Side-Chain Substitutions in a Minibinder for the Exodeoxyribonuclease 7 Small Subunit

The target is the small subunit of bacterial exodeoxyribonuclease 7, an enzyme that degrades single-stranded DNA. Its site is a largely hydrophobic helical surface bordered by polar and acidic residues. The binder has 66 residues and lays two helices against it.

Target sequence: MPFEKLLADLEAVVSRLERGDVALEVALAEFERGTALVSRGQAILDRAEERVNRLLATRSGGLREAPFELDADGEGGGGSGSSPEGAGR

Starting binder: MSERELLREAKRLASRLRSAAERQAEAMRALAPGGGPPMREAIELVEDFMEQLDEFIELLEEAIEA

All structures and binding outcomes here are computed, and none is measured. Each step modifies the baseline, the best design so far, and its substitutions carry forward only if the prediction improves.

Step 1 makes L6A and F49M. Binder Leu6 touches target Glu4 and Leu7, while binder Phe49 rests against target Phe31, Gly34, Thr35 and Val38. The variant is predicted to bind more weakly. Ala6 meets target Phe3 instead, and Met49 keeps only Phe31 and Thr35. Reduced hydrophobic coverage at either position could be responsible.

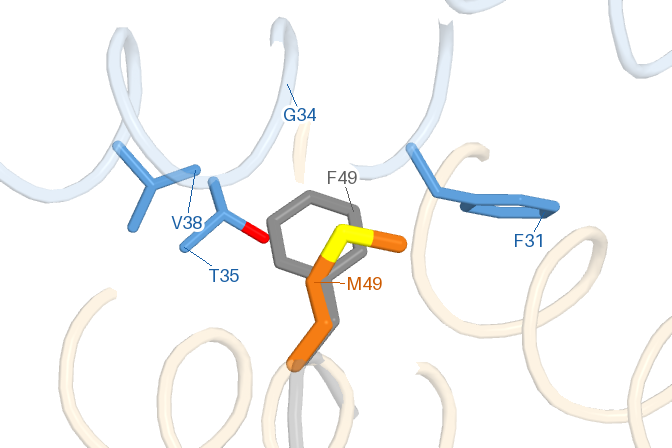
F49M is shown with target Phe31, Gly34, Thr35 and Val38, the old side chain in gray, the new in orange and target residues in blue. These views use one predicted model apiece and draw its polar contacts as dashes; a bond that most other predictions lack is treated as absent in the text.

Step 2 combines Q52W and L59Q. Binder Gln52 touches target Val38 and hydrogen-bonds to Ser39, Gln42 and the Thr35 backbone; binder Leu59 also touches Gln42. Predicted binding is far weaker. Both new residues hydrogen-bond to target Gln42, and Gln59 also to Asp46, but these bonds may not replace those lost to Thr35 and Ser39.

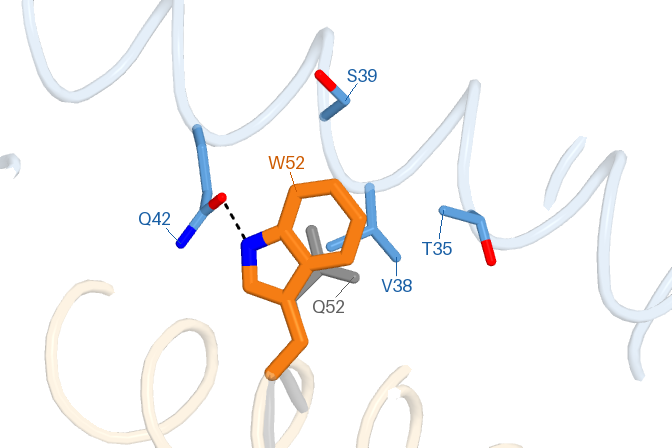
Q52W is shown with target Thr35, Val38, Ser39 and Gln42, the old binder overlaid on the new pose.

Step 3 introduces M28F, at a methionine touching target Leu24, and F49R, at the ring spanning target Phe31 to Val38. This design is predicted to bind more weakly. Phe28 adds target Leu28, while Arg49 forms a salt bridge with target Glu32 and a hydrogen bond to Thr35. These polar links probably compensate poorly for lost aromatic packing.

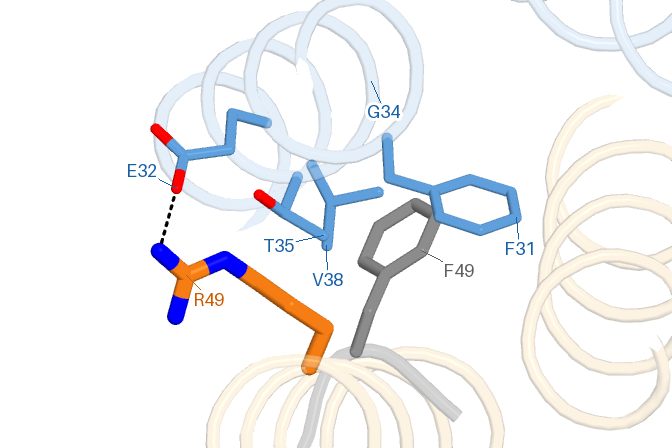
F49R appears beside target Phe31, Glu32, Gly34, Thr35 and Val38.

Step 4 pairs E9I with F56A. Binder Glu9 touches target Leu7 near Glu11, and binder Phe56 covers target Val38, Gly41, Gln42 and Leu45. The prediction is for weaker binding. Ile9 keeps its Leu7 contact, but Ala56 only grazes Val38 and Gln42, so losing the ring is the likelier cause.

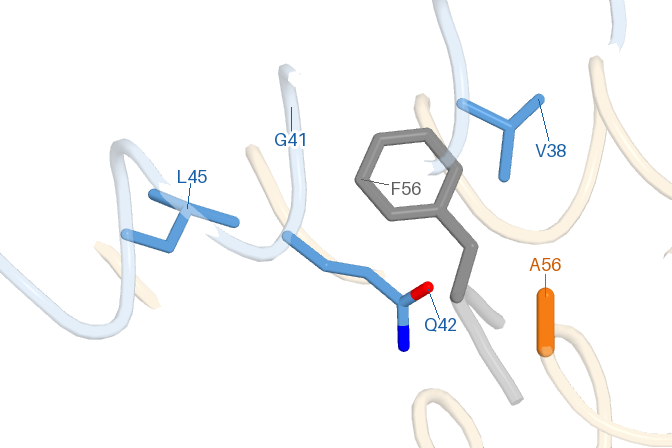
F56A appears with target Val38, Gly41, Gln42 and Leu45.

Step 5 makes L17F, where the binder touches target Leu10 and Val14, and F56L, at the ring over target Gly41. The pair is predicted to bind far more weakly. Phe17 adds target Val13, Leu17, Phe31 and Gly34, whereas Leu56 loses target Gly41 and Leu45. Other contacts disappear too, suggesting that the redistributed bulk seats the helices less well.

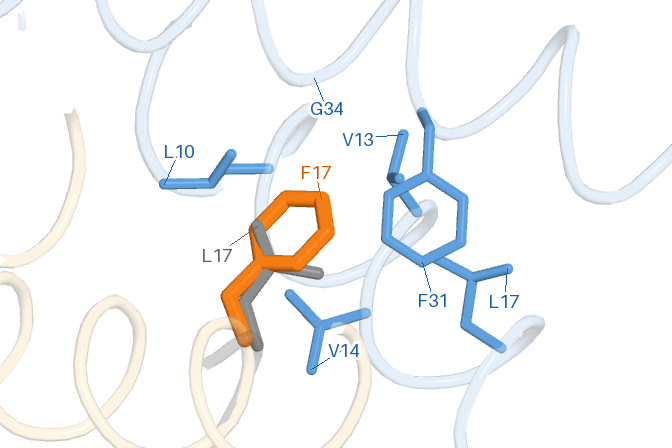
L17F is drawn among target Leu10, Val13, Val14, Leu17, Phe31 and Gly34.

Step 6 tries M39F, at a residue skimming target Leu24, and F56W, enlarging the ring between target Val38 and Leu45. Binding is predicted to weaken. Phe39 settles against Leu24, and Trp56 reaches target Phe3 and Leu10 but leaves Leu45. Binder Leu6 and Leu7 each lose a contact, so the indole may crowd the first helix.

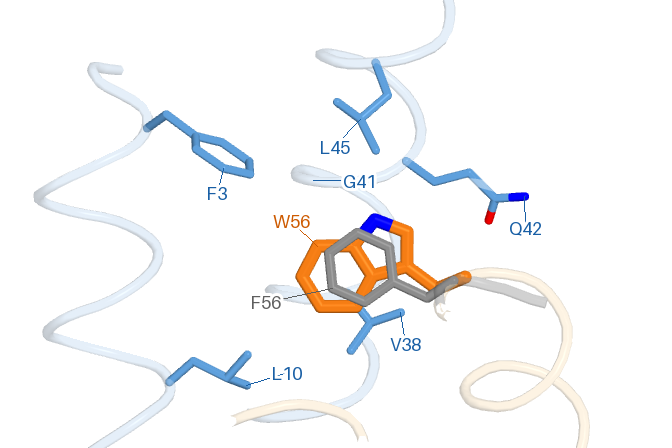
F56W is shown with target Phe3, Leu10, Val38, Gly41, Gln42 and Leu45.

In step 7, L59Q and L60P replace leucines touching target Gln42 and Leu45, respectively. The result is predicted to bind more weakly. Gln59 retains its partner, but Pro60 has no lasting contact. Proline lacks a backbone amide hydrogen and may also distort the helix.

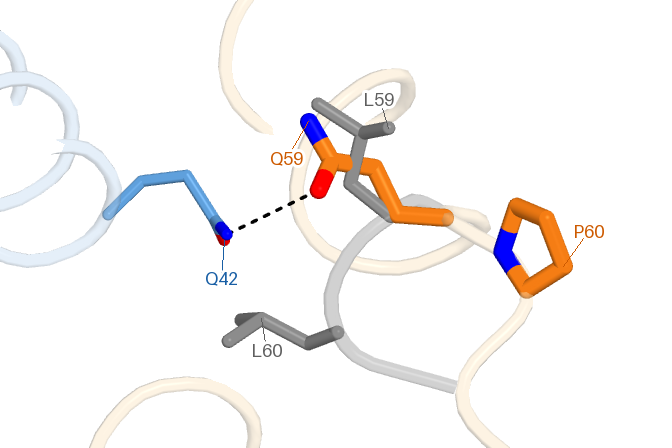
L59Q and L60P are shown with target Gln42, the old binder overlaid on the new pose.

Step 8 makes Q52F, at the glutamine bonded to target Thr35, Ser39 and Gln42, and L60W, opposite target Leu45. Much weaker binding is predicted. The binder cannot be placed reliably, so no new contacts can be assigned. Lost hydrogen bonds and excess bulk are both plausible causes.

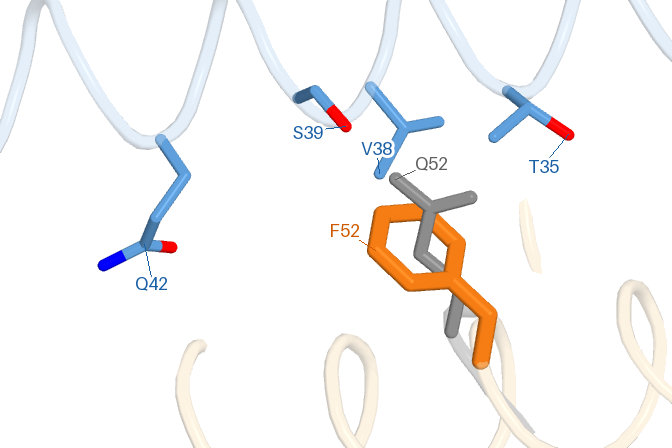
Q52F appears with target Thr35, Val38, Ser39 and Gln42.

Step 9 combines A21P and R23Q. Binder Ala21 lies against target Phe31, and binder Arg23 brushes target Glu18. This variant is predicted to bind far more weakly, and its placement is also uncertain. A proline within the first helix probably disrupts the backbone that presents the binding face.

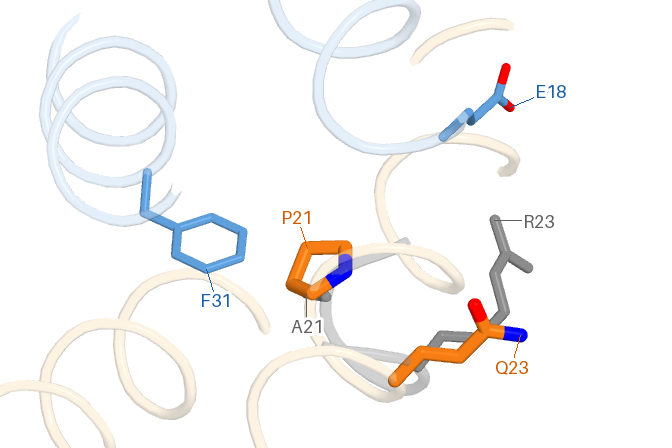
A21P and R23Q are drawn with target Glu18 and Phe31.

Step 10 makes E9L and L45D. Binder Glu9 touches target Leu7 near the like-charged Glu11, while binder Leu45 touches target Glu32. The design is predicted to bind more tightly, and both substitutions enter the baseline. Leu9 keeps the Leu7 contact, and Asp45 makes no consistent contact. Relief of charge repulsion at position 9 is a reasonable explanation, although neither substitution is tested alone.

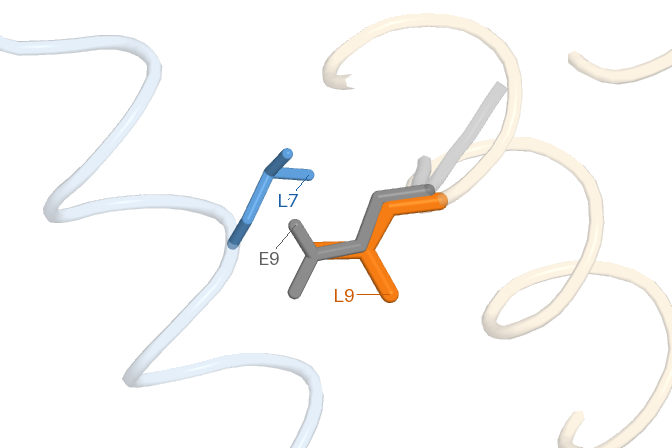
E9L is shown beside target Leu7.

Step 11 introduces L17M and A20Q. Binder Leu17 now rests on target Val14, and binder Ala20 lightly touches target Leu17 and Phe31. Predicted binding weakens greatly. The binder adopts a different pose, with Met17 on target Phe3, Leu6 and Leu7, and Gln20 on target Leu10 and Glu11. The longer side chains may not fit the original arrangement.

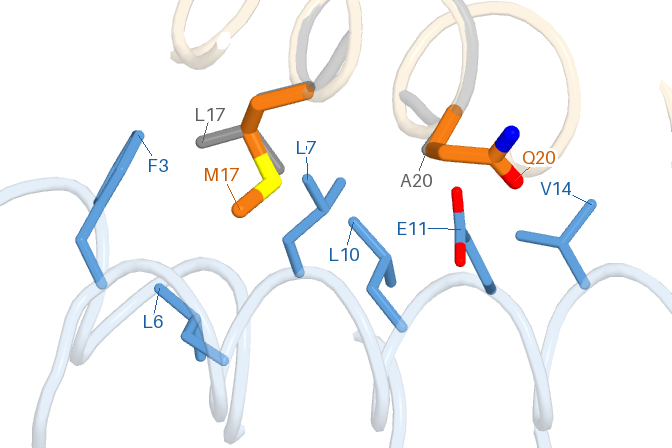
L17M and A20Q are shown with target Phe3, Leu6, Leu7, Leu10, Glu11 and Val14, the old binder overlaid on the new pose.

Step 12 pairs R16K with Q52E. Binder Arg16 touches target Val14 and forms a salt bridge with Glu18; binder Gln52 hydrogen-bonds to target Ser39 and Gln42. The variant is predicted to bind much more weakly. Lys16 keeps only Val14, and Glu52 scarcely engages the target. Lysine's shorter reach and glutamate's lack of a hydrogen-bond donor may both contribute.

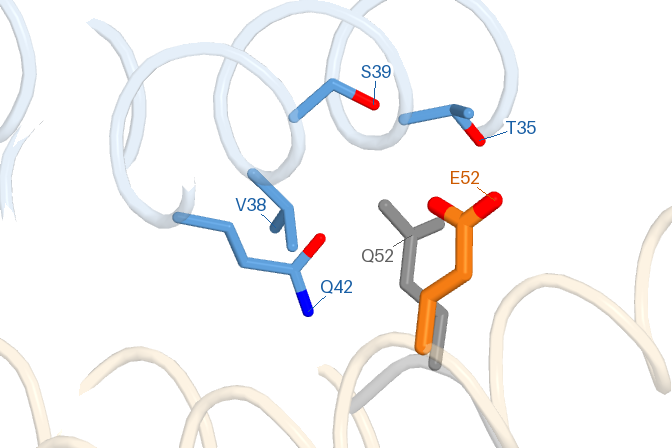
Q52E appears with target Thr35, Val38, Ser39 and Gln42.

Step 13 joins M39F, at the light contact with target Leu24, to L60M, opposite target Leu45. Far weaker binding is predicted. Both new side chains lie against those same partners, while binder Gln52 loses its bond to target Gln42. These modest changes do not explain so large a decline.

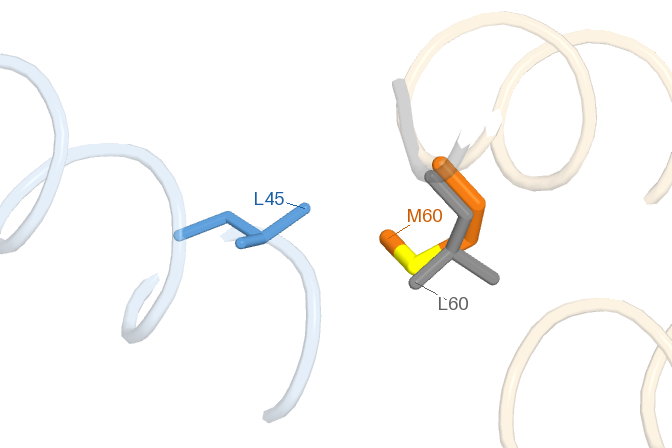
L60M is drawn beside target Leu45.

In step 14, L9R and R23A replace the leucine on target Leu7 and the arginine grazing target Glu18. The design is predicted to bind more weakly. Arg9 keeps Leu7 and gains a salt bridge with target Glu11, but Ala23 has no stable contact and binder Leu13 loses target Leu10. Hydrophobic packing may matter more here than an added charge pair.

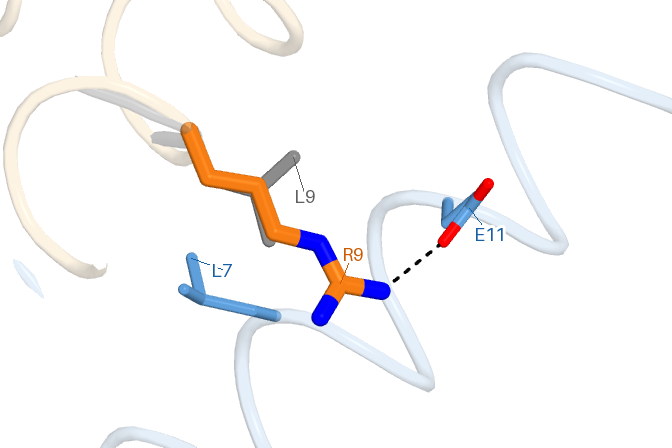
L9R is shown with target Leu7 and Glu11.

Step 15 makes R23T and E55D, at residues that only brush target Glu18 and Gln42, respectively. Predicted binding is essentially unchanged, and the baseline stands. Thr23 makes no regular contact and Asp55 remains marginal, suggesting that both positions are peripheral.

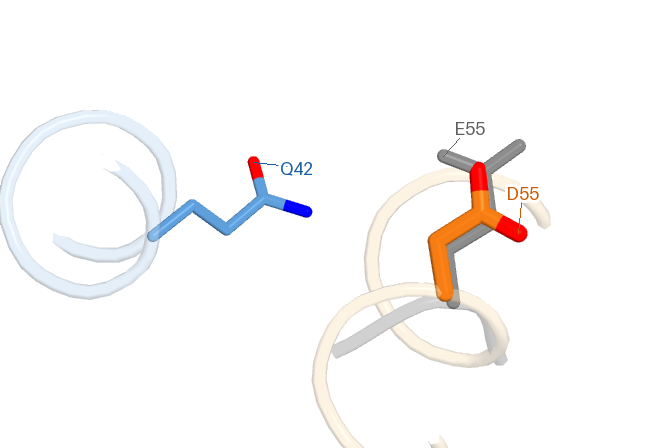
E55D appears beside target Gln42.

Step 16 combines A20G and L59I. Binder Ala20 skims target Leu17 and Phe31, and binder Leu59 rests on target Gln42. The pair is predicted to bind far more weakly. Gly20 grazes only Phe31, Ile59 shifts to target Leu45, and binder Gln52 loses its bond to Gln42. Both new residues favor helices less than those they replace, which may contribute.

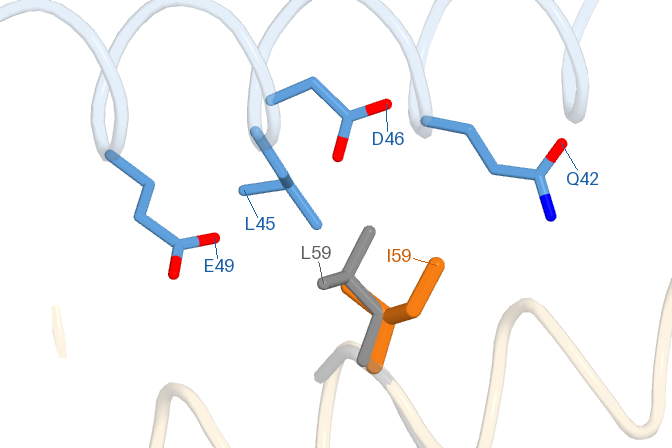
L59I is drawn with target Gln42, Leu45, Asp46 and Glu49.

Step 17 makes L59A, at the leucine on target Gln42, and E62R, at a residue without consistent target contact. This design is predicted to bind more tightly and becomes the baseline. Ala59 lightly touches target Gln42 and Leu45, and Arg62 just reaches target Glu49. Alanine's helix preference and a positive charge near acidic residues could both help. Binder Gln52 again loses its bond to Gln42, so that loss alone is unlikely to explain earlier declines.

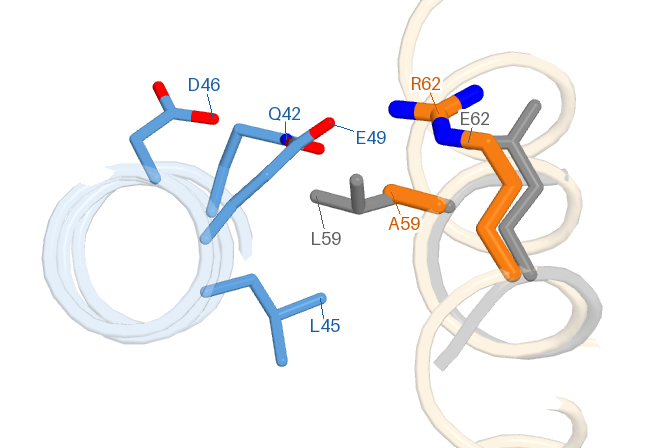
L59A and E62R are shown with target Gln42, Leu45, Asp46 and Glu49.

The best design overall carries E9L, L45D, L59A and E62R. It is predicted to bind far more tightly than the starting binder, with a confidently modelled interface.

Final binder: MSERELLRLAKRLASRLRSAAERQAEAMRALAPGGGPPMREAIEDVEDFMEQLDEFIEALERAIEA

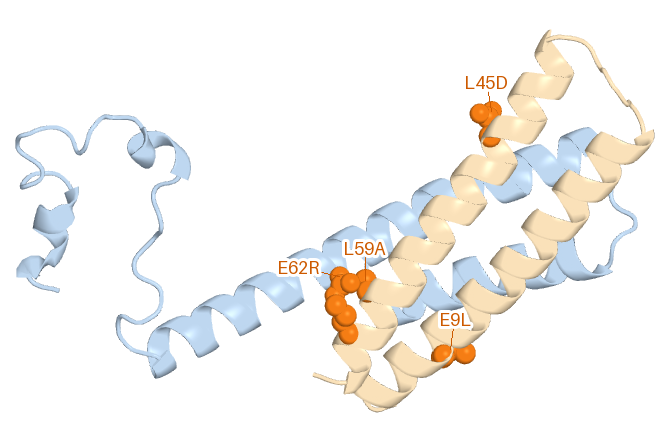
The whole final complex shows the target in pale blue, the binder in pale orange and side chains that differ from the start as orange spheres.

The predictions favor a hydrophobic binding face with a few well-placed polar groups, although paired substitutions leave individual contributions uncertain. On the binder's first helix, leucines at 6, 7, 9, 13 and 17, together with Ala10, cover target Phe3, Leu7, Leu10 and Val14. Binder Arg16 pairs with target Glu18, and alanines at 20 and 21 suit the space near target Phe31. On the second helix, the preferred residues are phenylalanine at 49 and 56, over target Gly34 and Gly41, a hydrogen-bonding glutamine at 52, and leucine at 60.

At the binder's edges, the predictions favor alanine at 59 together with arginine at 62, and no negative charge beside target Glu11. They argue against proline or glycine within the helices, resizing the central aromatic rings, and giving up hydrophobic packing for a salt bridge.